# Nanobody design against a DUF6916 family protein

The target is a DUF6916 family protein from Sphingorhabdus sp., possibly one domain of it.

Target sequence: MSDSEIPFRPMLLEEFTPLLGRVFSADCEPKAAEISLVEAYPLRENAYANRPPFMLIFHSSPEVFLVEGVYVLRCANWGPDRIAIAPIMAPANGMPGQYYQAVFS

Starting nanobody binder, numbered sequentially along the chain: QVQLVESGGGLVQAGGSLRLSCGASGTTGGIFRMGWYRQASGKQRELVASIGIFGGTDYADSVKGRFTISRDNAKNTVYLQMNSLKPEDTAVYYCKAGAIRGGSSYDYWGQGTQVTVSS

Structure prediction before any mutation:
Amino acid sequence: MSDSEIPFRPMLLEEFTPLLGRVFSADCEPKAAEISLVEAYPLRENAYANRPPFMLIFHSSPEVFLVEGVYVLRCANWGPDRIAIAPIMAPANGMPGQYYQAVFS
Amino acid sequence: QVQLVESGGGLVQAGGSLRLSCGASGTTGGIFRMGWYRQASGKQRELVASIGIFGGTDYADSVKGRFTISRDNAKNTVYLQMNSLKPEDTAVYYCKAGAIRGGSSYDYWGQGTQVTVSS
Repeated sequence: MSDSEIPFRPMLLEEFTPLLGRVFSADCEPKAAEISLVEAYPLRENAYANRPPFMLIFHSSPEVFLVEGVYVLRCANWGPDRIAIAPIMAPANGMPGQYYQAVFS
Repeated sequence: QVQLVESGGGLVQAGGSLRLSCGASGTTGGIFRMGWYRQASGKQRELVASIGIFGGTDYADSVKGRFTISRDNAKNTVYLQMNSLKPEDTAVYYCKAGAIRGGSSYDYWGQGTQVTVSS
């Protein structure tokens, strides 16, 4: 199935907590980028949500640079699936490299 | 490469409190998550609490509201404040650090510290 044929689907935090520390492949040009899942945690629920909101944070080595967008991600038996990610500022005293968030609300 | 040293275990009466500490030393660059696991006699090792570099926490249901994990990223040290302790919290508590280096994931474990809660 090509990247353009992968449908969006609902996702739950519980899919990702077992994958903490794992390397995901992000399909992009000129070649796939490697990003590691370093945070997965719930966000504050609202009274009307059908899905508990959650946050994922990914990290990459400094030479990997992804712009905000939707990427097809793969990790072992998880995926391929579409996830929207956006670059964020590195935390103070964090690992060197680039950081990205994916918010599910 | 990474050495984890736990402290703060001991004997305490039910309803009491303990604070565990775990410091990481050695090649600590790349540590992205630290936490506590416990193993009671005859049982499998289970997650108690873990915390990431952005402060995201994960707690076992059995300890929610009673235990609090915190982290000093500058010192690569994690703490577990254990309140309202129960006899069923009796276990060896192990510190764990997860690290990423060169695209590979590594787990490091401490030696464990005994926590005993008497009725």

All structures and binding changes here are computer predictions, not laboratory measurements.

## Trial 1

What happens when the binder changes phenylalanine 32 to valine, glycine 56 to methionine and glycine 103 to asparagine? Phe32, in CDR1, rests against target Leu20, Gly21, Val38 and Met95. Gly56 grazes target Glu39 and Tyr41, and Gly103 grazes target Val23.

Prediction: Computed binding goes down from the start, with no reliable placement of the binder. Losing the ring's hydrophobic cover may contribute, but the substitutions cannot be separated.

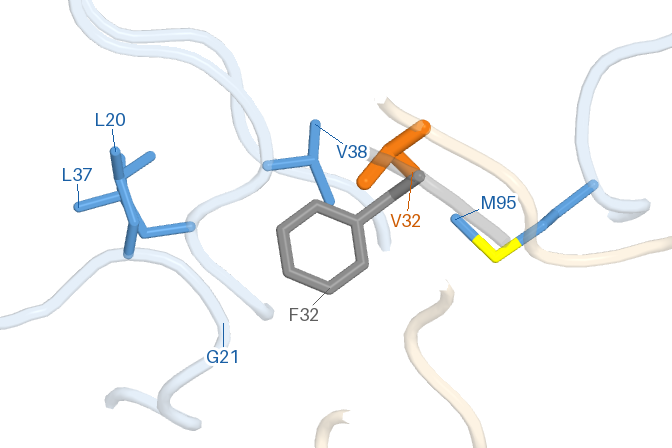
Phenylalanine 32 to valine near target Leu20, Val38 and Met95, with the old side chain gray, the new one orange and the target blue. Dashes in these pictures mark polar contacts in a single prediction; a bond that most other predictions lack is treated as absent in the text.

## Trial 2

How does the binder fare with glycine 52 to glutamine and phenylalanine 54 to glycine, both in CDR2? Gly52 brushes target Glu39. Phe54 makes a backbone hydrogen bond with that glutamate and packs against it and target Ile57, Ile88, Pro91 and Tyr99.

Prediction: The variant comes out behind, and its position is uncertain. Removing the ring plausibly empties a largely hydrophobic pocket, though the glutamine may also matter.

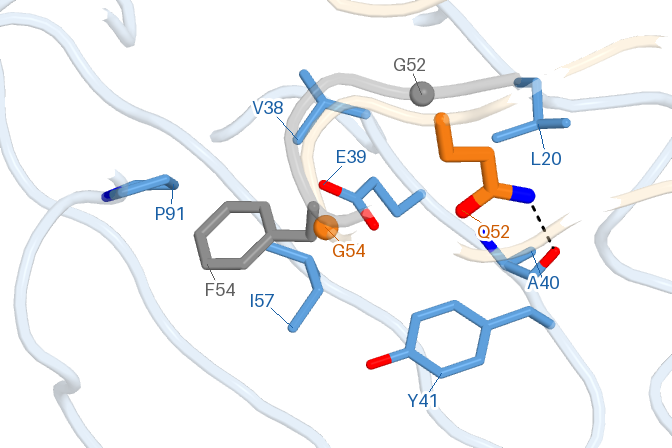
Phenylalanine 54 to glycine and glycine 52 to glutamine, near target Glu39, Tyr41 and Ile57.

## Trial 3

What follows from isoleucine 31 to valine and arginine 33 to glycine in CDR1? Ile31 has no lasting target contact, while Arg33 forms a salt bridge with target Glu39.

Prediction: Computed binding is about level, so the start remains the running best. The salt bridge disappears, as does binder Ile100's contact with target Gly21. New contacts may compensate: binder Gly29 and Ser105 hydrogen-bond to the backbone of target Met95 and Gly21, respectively, and binder Phe32 meets target His59.

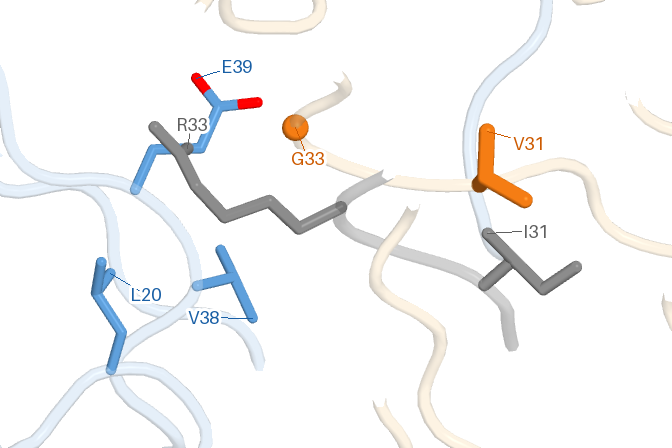
Arginine 33 to glycine and isoleucine 31 to valine, with target Leu20, Val38 and Glu39.

## Trial 4

What do glycine 30 to leucine, phenylalanine 54 to alanine and isoleucine 100 to leucine do together? Gly30 skims target Met95, Phe54 occupies its pocket, and Ile100, in CDR3, lies against target Gly21.

Prediction: The set is predicted to destabilize the complex, leaving no dependable binding arrangement. Alanine probably fills too little of the pocket, although either leucine could share the blame.

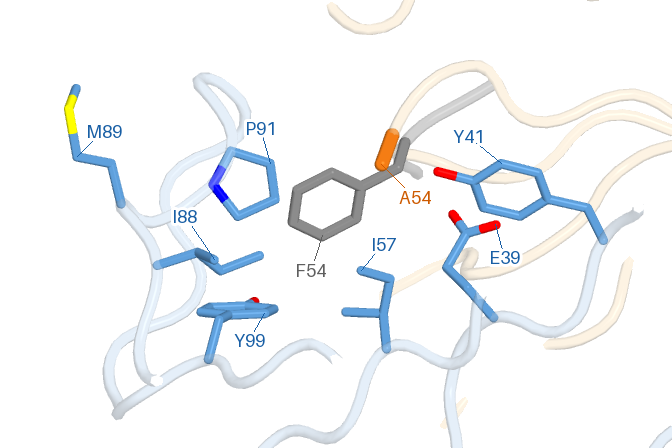
Phenylalanine 54 to alanine among target Ile57, Ile88, Pro91 and Tyr99.

## Trial 5

What is the effect of isoleucine 53 to alanine alone? This CDR2 residue touches target Tyr99 and makes a backbone hydrogen bond with target Glu39.

Prediction: Computed binding goes up, making this the running best. Ala53 keeps the hydrogen bond and now meets target Pro91, while binder Arg33 packs against target Glu39. In the binder's framework, Asn73 reaches target Ala92 and Ala74 gains a backbone hydrogen bond with target Asn93. The smaller side chain may let the binder settle closer to this target loop.

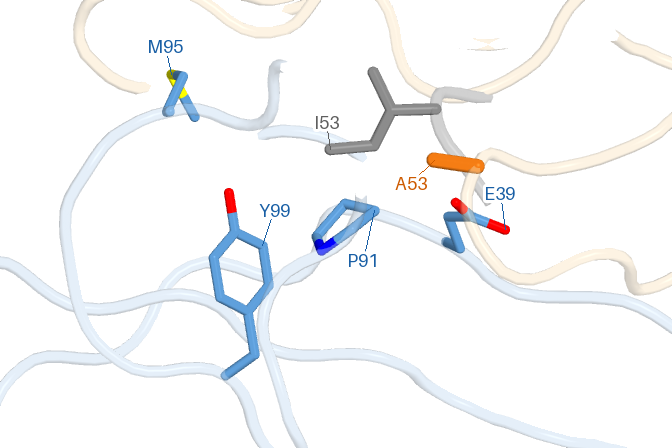
Isoleucine 53 to alanine beside target Glu39, Pro91 and Tyr99.

## Trial 6

How do threonine 57 to asparagine and isoleucine 100 to valine affect the binder? Thr57 brushes target Pro42, and Ile100 now rests on target Gly21 and Val38.

Prediction: The pair comes out ahead, and both join the running best. Each position keeps its contacts. Binder Ser104 gains a backbone-to-backbone hydrogen bond with target Gly21, and binder Ser105 packs against target Leu20 and bonds to its backbone. Valine, one carbon shorter, may let CDR3 approach, but its effect is not isolated.

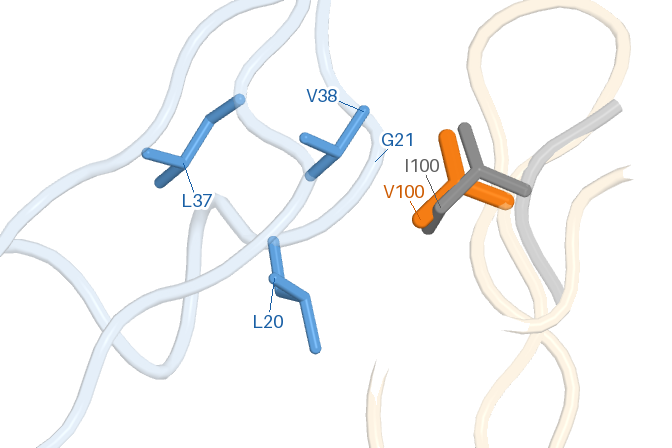
Isoleucine 100 to valine near target Leu20, Gly21 and Val38.

## Trial 7

What comes of glycine 30 to arginine, glycine 56 to glutamine and aspartate 58 to serine? The glycines lightly touch target Met95 and Tyr41, respectively, and Asp58 leans on target Pro42.

Prediction: Computed binding goes down sharply, and the binder has no trustworthy placement. Glycine allows tight turns and close approaches, so replacing either one could disturb a loop.

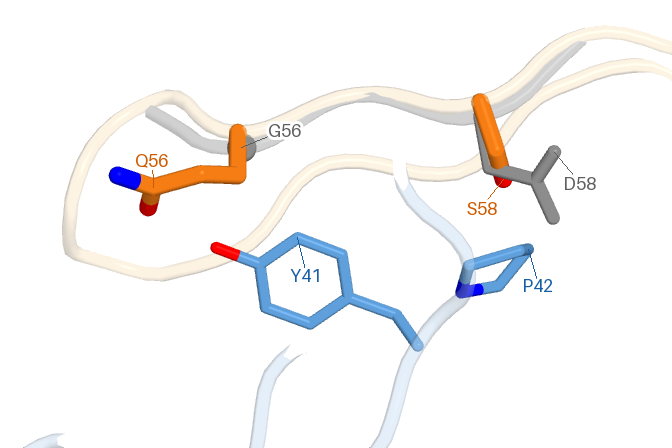
Glycine 56 to glutamine and aspartate 58 to serine, overlaid on the running best's pose near target Tyr41 and Pro42.

## Trial 8

What does glycine 30 to phenylalanine do by itself? The CDR1 glycine makes only glancing contact with target Met95.

Prediction: This variant falls far behind, with no convincing bound arrangement. A ring might seem a good partner for methionine, but the loop probably needs glycine's small size or backbone freedom.

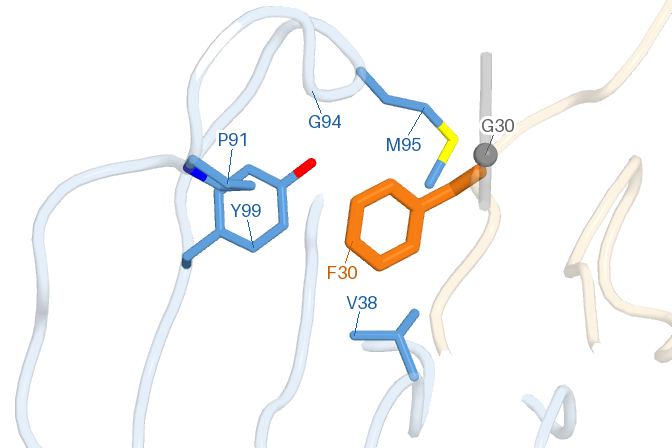
Glycine 30 to phenylalanine near target Val38, Pro91 and Met95.

## Trial 9

How does glycine 30 to leucine work with phenylalanine 32 to methionine? Gly30 skims target Met95, while Phe32 now covers target Val38, Glu39, Met95 and Tyr99.

Prediction: The pair is predicted to destabilize the complex greatly. Leu30 does pack against target Met95, but Met32 retains only target Val38 and Glu39, and binder Ser105 loses its hydrogen bond to target Leu20. The added contact apparently cannot offset the lost ring or a less flexible loop.

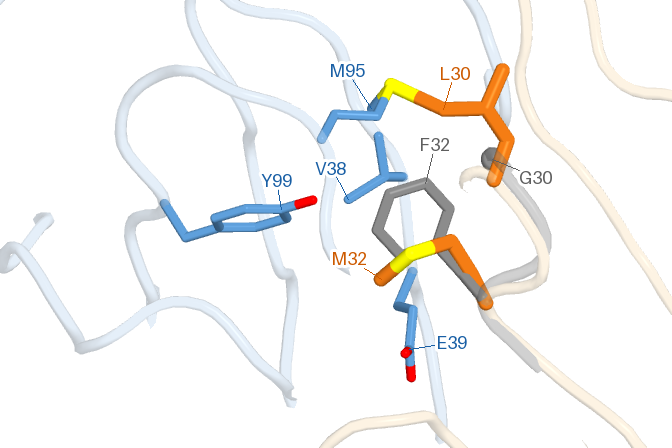
Phenylalanine 32 to methionine and glycine 30 to leucine, with target Val38, Glu39, Met95 and Tyr99.

## Trial 10

What results from phenylalanine 32 to tyrosine, aspartate 58 to tryptophan and valine 100 to isoleucine? Phe32 covers the patch around target Val38, Asp58 meets target Pro42, and Val100 touches target Gly21 and Val38.

Prediction: Computed binding drops steeply, and the placement is unreliable. All three substitutions add bulk, so crowding is plausible, though no single cause can be assigned.

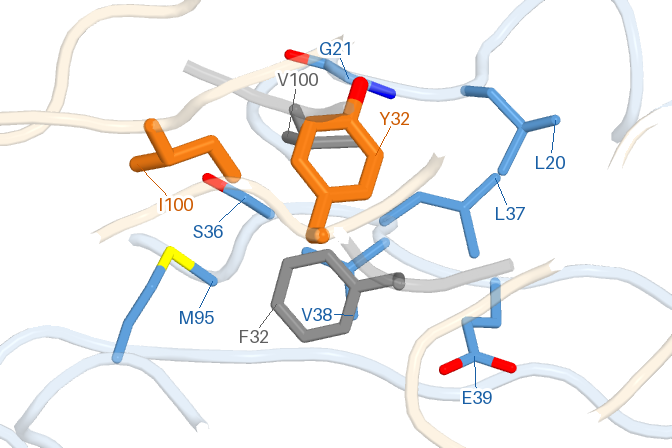
Phenylalanine 32 to tyrosine and valine 100 to isoleucine, near target Gly21, Val38 and Met95.

## Trial 11

What about glycine 52 to tryptophan, alanine 99 to valine and tyrosine 106 to lysine? Gly52 grazes target Glu39, and the other two, in CDR3, make no consistent target contact.

Prediction: The set is predicted to stabilize the complex, and all three enter the running best. Trp52 spreads across target Leu20, Glu39 and Tyr41. Binder Phe54 regains its packing and backbone hydrogen bond with target Glu39, while binder Arg33 loses its salt bridge and packing. Val99 and Lys106 stay out of contact, so the broad tryptophan ring is the likeliest contributor, though it is not tested alone.

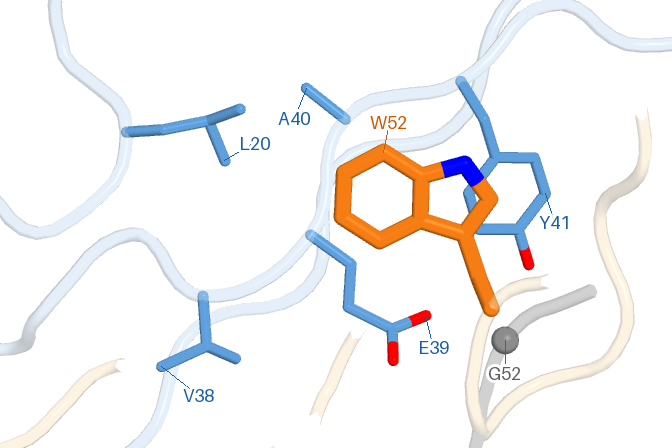
Glycine 52 to tryptophan beside target Leu20, Glu39 and Tyr41.

## Trial 12

How does the binder respond to phenylalanine 32 to tryptophan, alanine 53 to tryptophan and phenylalanine 54 to tyrosine? Phe32 lies on the target Val38 patch and Ala53 against target Pro91. Phe54 sits in its pocket, with backbone hydrogen bonds to target Glu39 and Tyr41.

Prediction: The variant comes out far behind, without a credible docking position. Three enlargements may overfill the site, particularly at binder position 53, where shrinking is favored in trial 5.

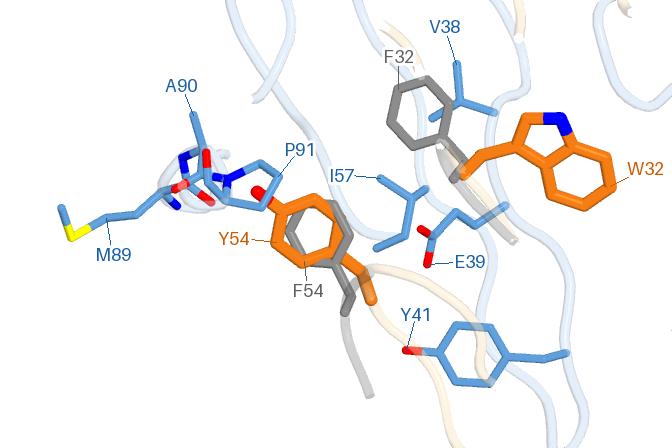
Phenylalanine 54 to tyrosine and phenylalanine 32 to tryptophan, overlaid on the running best's pose near target Val38, Ile57 and Pro91.

## Trial 13

What do glycine 30 to glutamine and phenylalanine 54 to methionine bring? Gly30 brushes target Met95, and Phe54 nestles among target Ile57, Ile88, Pro91 and Tyr99.

Prediction: Computed binding goes down a long way, with the binder's position unresolved. Methionine is hydrophobic but lacks a rigid, flat face. Losing Gly30 could also explain the result.

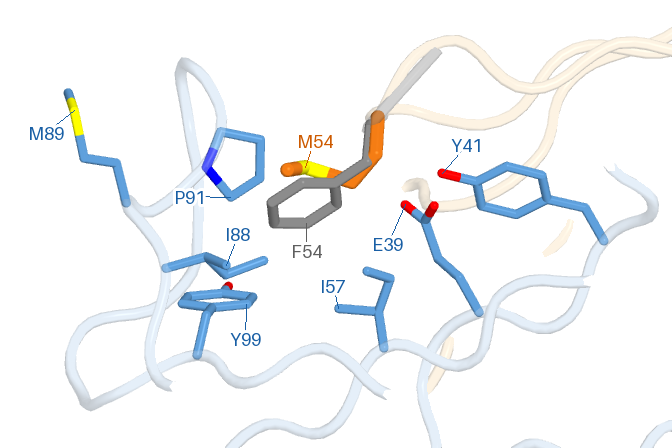
Phenylalanine 54 to methionine among target Ile57, Ile88, Pro91 and Tyr99.

## Trial 14

Where do glycine 56 to glutamine, arginine 101 to tryptophan and glycine 103 to leucine lead? Gly56 grazes target Tyr41, Arg101 has no steady partner, and Gly103 skims target Gly21, Arg22 and Val23.

Prediction: Strong destabilization is predicted, and no reliable arrangement emerges. These sparse contacts do not explain why, although the glycines may help shape their loops.

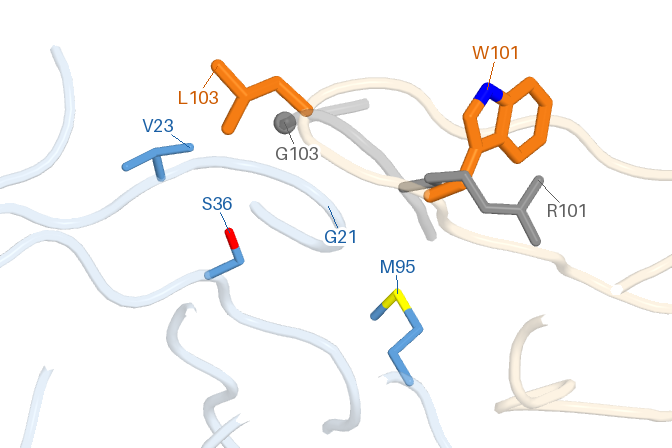
Glycine 103 to leucine and arginine 101 to tryptophan, overlaid on the running best's pose near target Gly21 and Val23.

## Trial 15

What happens with tryptophan 52 to tyrosine, phenylalanine 54 to tryptophan and valine 100 to tyrosine? Trp52 covers target Leu20, Glu39 and Tyr41, Phe54 fills its pocket, and Val100 meets target Gly21 and Val38.

Prediction: This set lands far behind, its placement uncertain. The larger rings at binder positions 54 and 100 may not fit, and tyrosine offers less surface at 52.

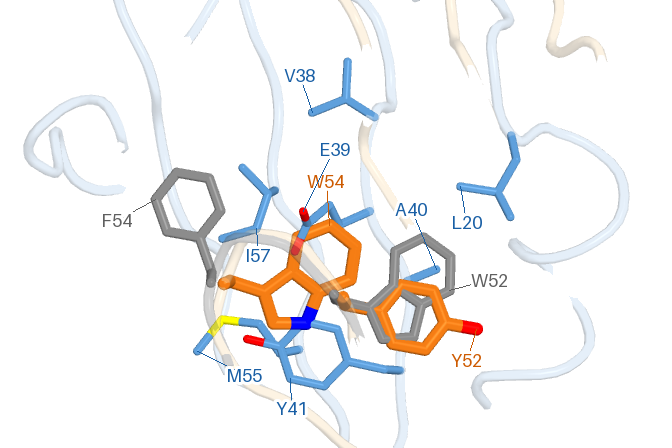
Phenylalanine 54 to tryptophan and tryptophan 52 to tyrosine, overlaid on the running best's pose near target Leu20, Glu39, Tyr41 and Ile57.

## Trial 16

What does phenylalanine 54 to isoleucine do alone? The ring contacts target Glu39, Ile57, Ile88, Pro91 and Tyr99.

Prediction: Computed binding falls sharply, and the binder cannot be placed with confidence. Hydrophobicity alone seems insufficient, since a shorter, branched side chain probably cannot span the pocket as the ring does.

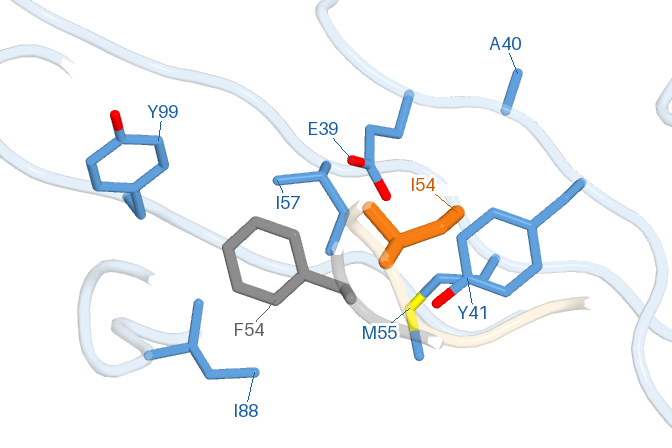
Phenylalanine 54 to isoleucine, overlaid on the running best's pose near target Glu39, Ile57, Ile88 and Tyr99.

## What the predictions favor

The best design comes from trial 11 and carries Trp52, Ala53, Asn57, Val99, Val100 and Lys106. It comes out far ahead of the start in the prediction, with a moderately confident interface.

Its sequence: QVQLVESGGGLVQAGGSLRLSCGASGTTGGIFRMGWYRQASGKQRELVASIWAFGGNDYADSVKGRFTISRDNAKNTVYLQMNSLKPEDTAVYYCKAGVVRGGSSKDYWGQGTQVTVSS

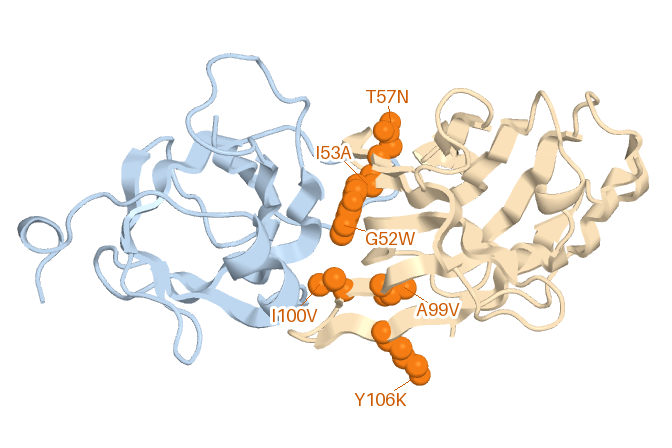
The final complex, with the target pale blue, the binder pale orange and side chains differing from the start as orange spheres.

The predictions favor three aromatic binder residues around target Glu39. Phe54 fills the pocket of target Ile57, Ile88, Pro91 and Tyr99. Phe32 covers target Val38, Met95 and Tyr99, and Trp52 lies across target Leu20 and Tyr41. A salt bridge to target Glu39 appears dispensable.

Compact residues suit the neighboring binder positions: alanine at 53 against target Pro91, and valine at 100 against target Gly21 and Val38. Backbone hydrogen bonds complete the modelled interface, linking binder Ala53 and Phe54 to target Glu39, binder Phe54 to target Tyr41, binder Asn73 and Ala74 to target Asn93, and binder Ser104 to target Gly21.

The predictions argue most directly against replacing binder Phe54 or adding bulk at binder Gly30. Variants that replace binder Phe32, Gly56 or Gly103 also all fall behind, but always alongside other substitutions, so those cautions are less certain.